# Nanobody substitutions against an MTH865 family protein

The target is an MTH865 family protein from Haloarchaeobius.

Target sequence: MDDDAVERELRAQLTAALESAEYPVADPFDLVPAIPGGPQTRFEVGEERYSAMELAVRLADYQSFPYESVDEVVDDVIAAMREEGLL

Starting nanobody, numbered sequentially along the chain: QVQLQESGGGLVQAGGSLRLSCAASGRTFSDLLFGWFRQAPGKEREFVAAVGPNGGRKYNADSVKGRFTISRDNAKNTVSLQMNSLKPEDTAVYYCAAIDVRSSDSGDKGYWGQGTQVTVSS

The two are predicted to dock like this:
């Protein structure tokens, strides 16, 4: 699977998980706990998997709250994962 | 900045119990969301349990639901994981993790401990 396909699939997973939050979201407490599967929800990235809580910890320094939409959150998560070498 | 130190790991027989502790120092403890993770040899790190600020909502991974209980003691600045009915598949290094949930903070918002070994023998 090429890098574009991995990112596209990850965006779909993140969007589905994070669209349940009430936007705008002001902090991680409004975002991660709002995920339907909770902090244990897993996201597939190629052959790797990460829980929502693990990503929240690893990417904490890249937060730009408040977020006005799910697309804003997903864009920042994708960018942060690239900076951390997870994509 | 927050520092996390785990303790309480060890060797236990299947069916037994252990209580892990995570001492947090530095930033205001009540602003932290805590989690426990574990990693067995050759496996990916997996989520175990989490607790929100001020003793808020608690979450458990399905694999440990009903057996493990996360709790926090704001007076002692500690988070605990009570592990009951332990199974060999619970053998792993257990890590404490924390997120600062205040949006106004600097870039240091995610923290990990060093890990503590739990070994469950049959």

All structures and binding outcomes here are predictions from modeled complexes, not measurements.

## The CDR3 loop

The V101H variant seems, by prediction, to bind about as strongly as its parent, the starting design. Neither nanobody can be placed reliably on the target, so no contacts can be assigned to the valine or the more polar histidine. The parent is kept.

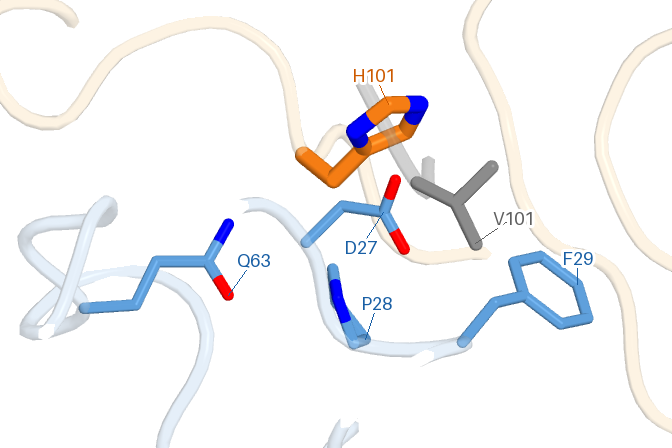
V101H, with the old side chain in gray, the new one in orange and target Asp27, Pro28, Phe29 and Gln63 in blue. Here and below, any dashes link polar atoms that lie close in one sampled model; only those that persist from model to model count as bonds in the text.

For I99W, the predicted outcome is looser binding than the parent's. A large indole replaces a branched aliphatic side chain, but the binding mode stays uncertain and offers no explanation.

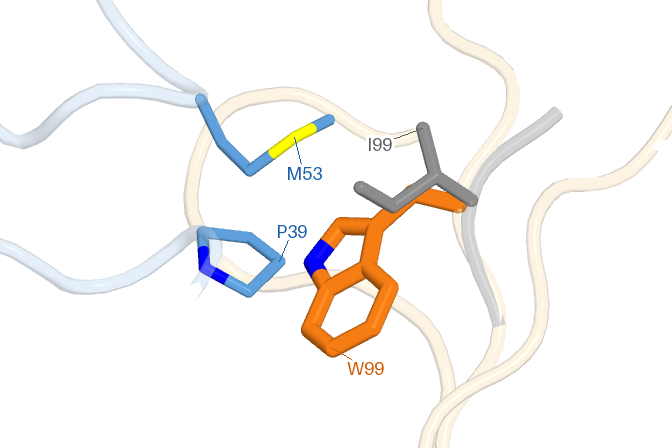
I99W with target Pro39 and Met53, the old binder superposed on the new pose.

A97Y is classed as reducing predicted affinity. Tyrosine may be too bulky for the base of CDR3, although there is no dependable complex in which to check this.

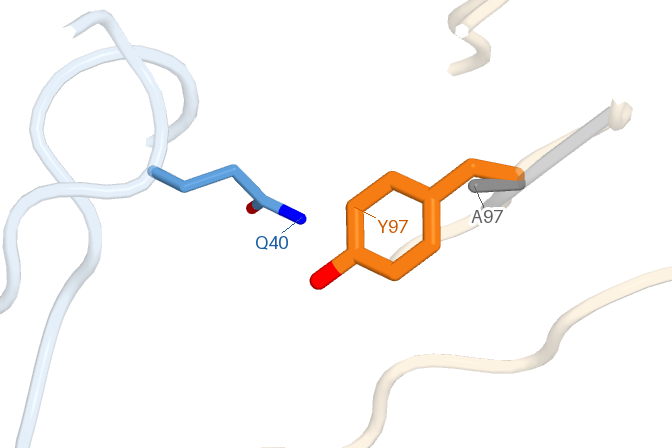
A97Y with target Gln40, the old binder superposed on the new pose.

The G110R variant appears in the model to bind less strongly than the parent. Arginine adds length and positive charge at a flexible backbone position, and the nanobody's placement remains unresolved.

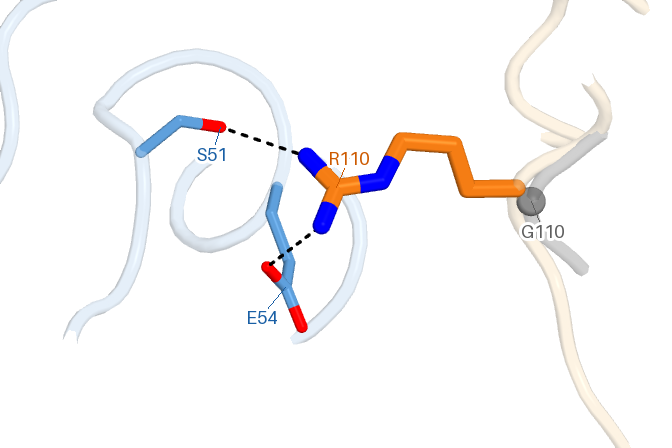
G110R with target Ser51 and Glu54, the old binder superposed on the new pose.

With K109W, the binder is expected to be looser than the parent. Exchanging a flexible cation for an aromatic ring yields no trustworthy contacts to interpret.

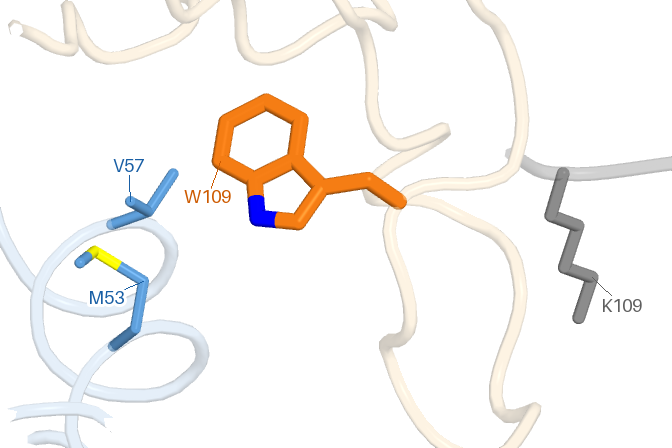
K109W with target Met53 and Val57, the old binder superposed on the new pose.

G110I is predicted to be affinity-reducing, and its orientation is again undefined. Since both a charged and a hydrophobic replacement fare worse, binder position 110 may depend on glycine's small size or backbone freedom.

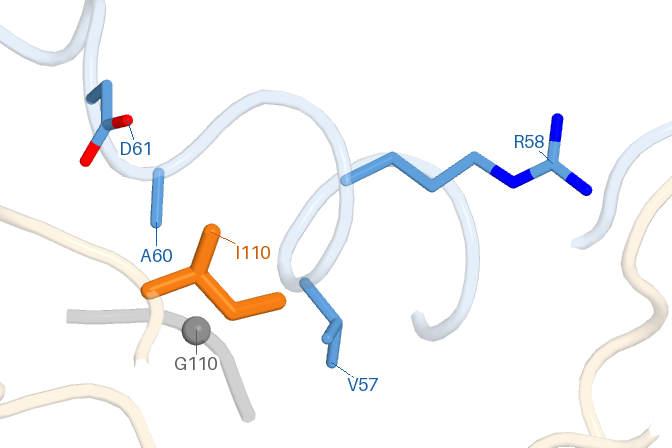
G110I with target Val57, Arg58, Ala60 and Asp61.

## The CDR2 loop

The A50K variant is modeled as binding less strongly than the parent, still the starting design. A long, charged side chain replaces a methyl group, but without a settled complex the cause is unclear.

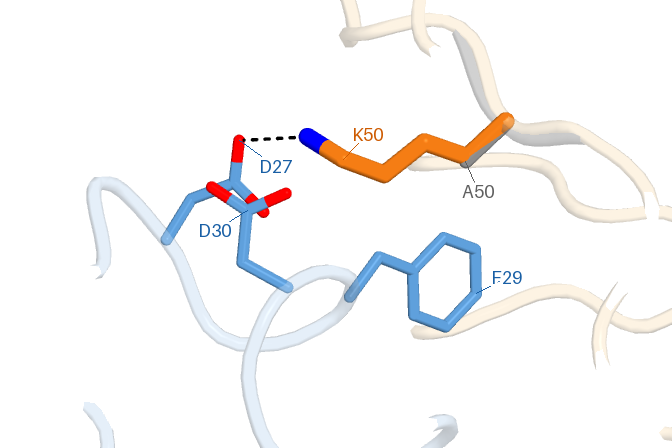
A50K with target Asp27, Phe29 and Asp30, the old binder superposed on the new pose.

For G52N, the prediction is tighter binding than the parent's. The nanobody now adopts a defined position, with its Asn52 resting against target Phe29. The added side chain may help settle CDR2 against the aromatic ring in this sequence background. G52N is carried forward.

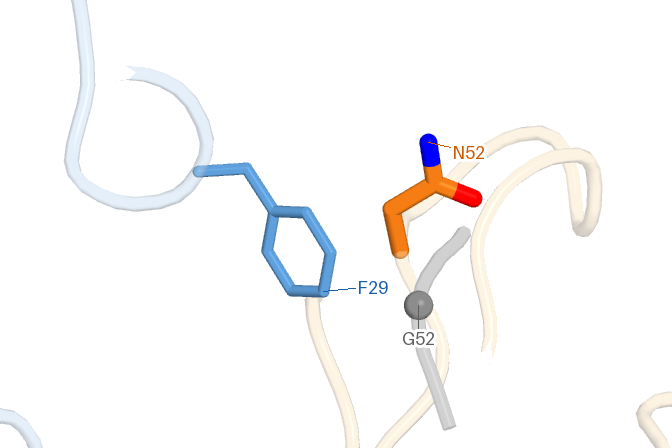
G52N with target Phe29.

## The flanks of CDR3

A98F is classed as strongly reducing predicted affinity. The parent's Ala98 only grazes target Val57, and with phenylalanine the complex loses its defined arrangement. The ring may disturb the base of the binder's own loop, though the contacts do not establish this.

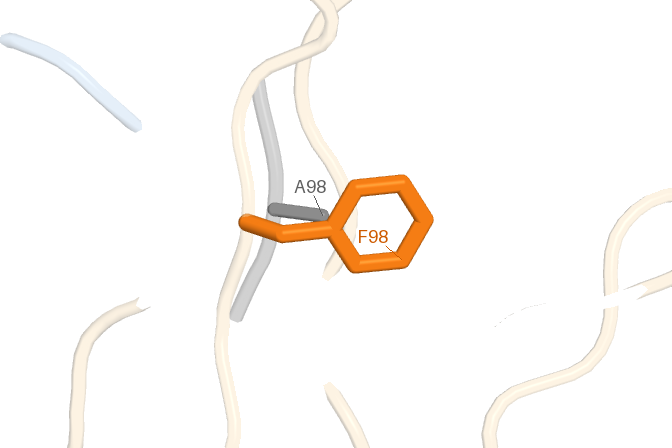
A98F, with no target residue near enough to be drawn.

The D108N variant seems, by prediction, to bind more strongly than the parent. Binder Asp108 makes a backbone hydrogen bond to target Asp61 but also puts a negative charge close to that carboxylate. Neutral Asn108 instead lies against target Pro28 and Ala60 and hydrogen-bonds to target Gln63.

Nearby, binder Trp112 gains contact with target Arg58, while binder Lys109 loses its contact with target Ala60 and its backbone hydrogen bond to Asp61. Relief of charge repulsion, together with the new contacts, plausibly outweighs these losses. D108N joins G52N in the parent.

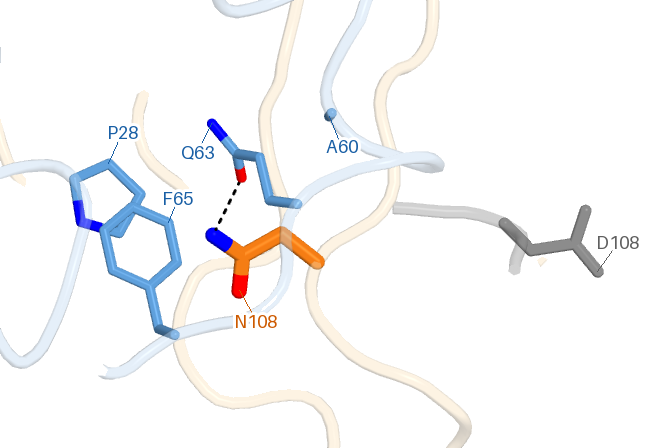
D108N with target Pro28, Ala60, Gln63 and Phe65, the old binder superposed on the new pose.

## CDR1 and CDR2 opposite target Phe29 and Met53

With L33G, the binder is expected to be tighter than the parent. Leu33 in CDR1 contacts target Phe29 and Met53, whereas glycine only brushes Phe29. In exchange, binder Ile99 gains contact with target Pro28 and Phe29, and binder Val101 reaches target Asp27, although binder Trp112 loses target Arg58. Removing the leucine appears to make room for CDR3 to approach, so a side chain that makes contacts of its own can still obstruct a better fit. L33G is carried forward.

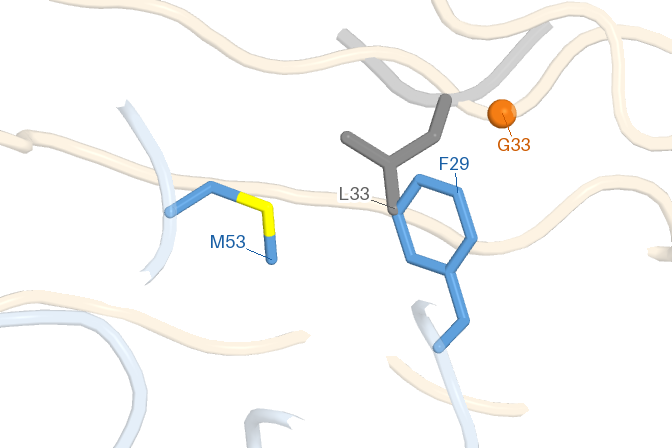
L33G with target Phe29 and Met53.

A50P is predicted to be strongly affinity-reducing. Binder Ala50 has only marginal contact with target Phe29 and Met53, yet the proline variant cannot be placed reliably. Proline restricts the backbone and lacks an amide hydrogen, so it may distort the strand leading into the CDR2 loop.

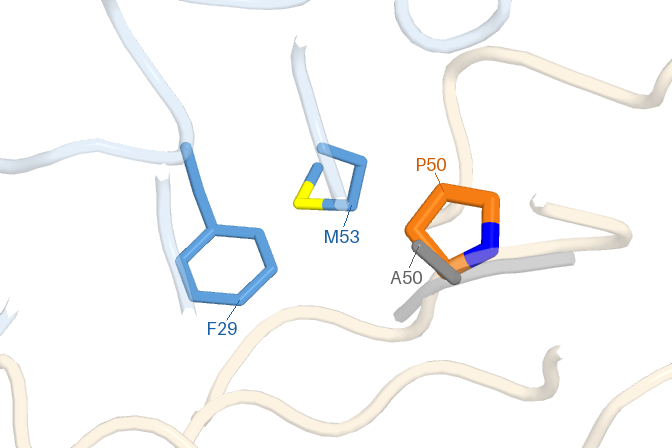
A50P with target Phe29 and Met53, the variant superposed on the earlier design's pose.

The G33Q variant appears in the model to bind far less strongly than the parent. The light contact of binder Gly33 with target Phe29 gives way to an uncertain binding mode. Both glutamine and leucine are less favorable than glycine, suggesting that size matters more than polarity here.

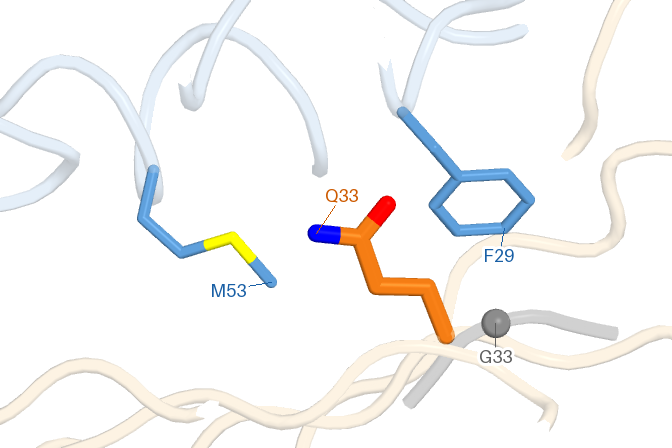
G33Q with target Phe29 and Met53.

## CDR3 position 99

For I99K, the predicted outcome is much looser binding than the parent's. Binder Ile99 sits against target Pro28, Phe29, Ala56 and Val57, whereas the lysine variant has no well-defined placement. This nonpolar patch probably offers nothing to compensate for burying a charge.

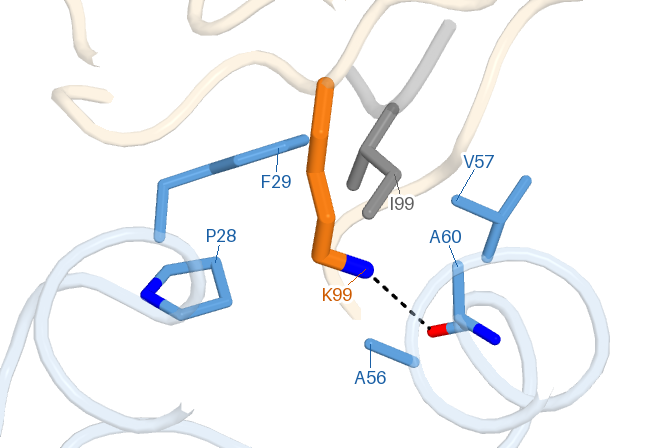
I99K with target Pro28, Phe29, Ala56, Val57 and Ala60.

I99V is classed as reducing predicted affinity. Valine retains contact with target Val57 but no longer reaches Pro28, Phe29 or Ala56, and binder Val101 loses target Asp27. Hydrophobic character alone seems insufficient, as isoleucine's extra carbon apparently lets it span the patch. The parent keeps Ile99.

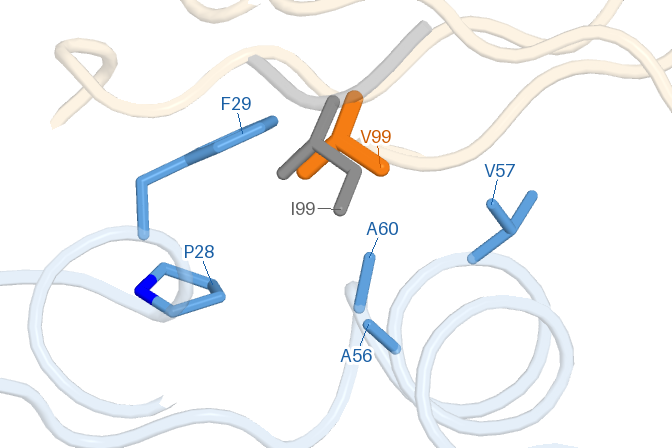
I99V with target Pro28, Phe29, Ala56, Val57 and Ala60.

## CDR2 position 52

The N52L variant is modeled as binding far less strongly than the parent. Binder Asn52 contacts target Phe29, but with leucine the complex becomes ill-defined. Although leucine often suits an aromatic neighbor, its bulkier, nonplanar end may not fit here.

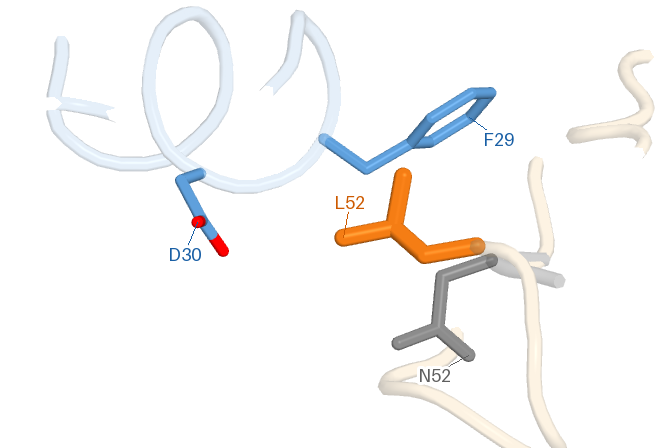
N52L with target Phe29 and Asp30, the variant superposed on the earlier design's pose.

With N52G, the binder is expected to be much tighter than the parent. The restored glycine only skims target Phe29, and binder Arg57 loses a salt bridge to target Asp30, while binder Trp112 regains target Arg58. These contacts do not readily explain so large a gain.

Asparagine is favored when the binder carries Leu33 and Asp108, but glycine is favored alongside Gly33 and Asn108. Perhaps a side chain that initially steadies the complex becomes an obstacle once the interface has rearranged, though no variant shows which of the two intervening substitutions is responsible. The reversion is kept.

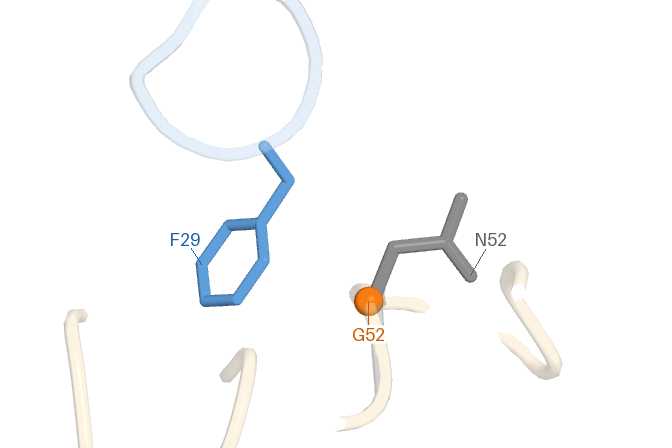
N52G with target Phe29.

## The interface as a whole

The best design carries L33G and D108N, with position 52 back at glycine. It has a confidently modeled interface and is predicted to bind far better than the starting nanobody.

Final sequence: QVQLQESGGGLVQAGGSLRLSCAASGRTFSDLGFGWFRQAPGKEREFVAAVGPNGGRKYNADSVKGRFTISRDNAKNTVSLQMNSLKPEDTAVYYCAAIDVRSSDSGNKGYWGQGTQVTVSS

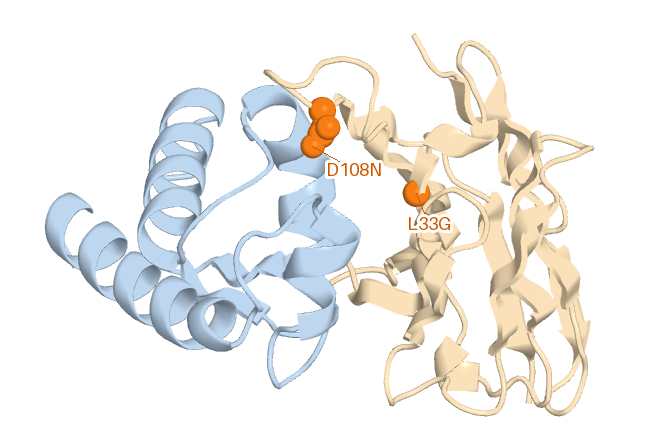
The final complex, with the target in pale blue, the binder in pale orange and the side chains that differ from the start, at L33G and D108N, as orange spheres.

The predictions favor a binder that covers the target's nonpolar surface with closely fitted side chains. Binder Ile99 spans target Pro28, Phe29, Ala56 and Val57, and is preferred to valine, lysine and, in the starting background, tryptophan. Around it, binder Ala97 meets target Val57, binder Val101 meets target Asp27 and Phe29, and binder Pro53 also rests against Phe29.

Aromatic binder residues, mostly in the framework, extend this surface. Phe37 contacts target Met53, Glu54 and Val57; Phe47 contacts target Pro39, Gln40 and Met53; Tyr59 contacts target Pro33 and Pro39; and Trp112 contacts target Glu54, Val57 and Arg58. Binder Glu44 forms salt bridges with target Arg42 and Arg49, and binder Asp62 hydrogen-bonds to target Gln40. No variant tests these positions, so their roles rest on the modeled structure alone.

Near target Asp61, the predictions favor neutral asparagine over aspartate at binder position 108, where it finally lies against target Ala60. They also favor keeping binder Lys109 and Gly110, which engage Asp61 through a salt bridge and a backbone hydrogen bond, respectively.

Elsewhere they favor small binder residues: glycine at 33, glycine at 52 once Gly33 and Asn108 are present, and alanine at 50, 97 and 98. The features to avoid are bulk at these positions, proline at 50, a charged or ill-sized side chain at 99, and a negative charge beside target Asp61.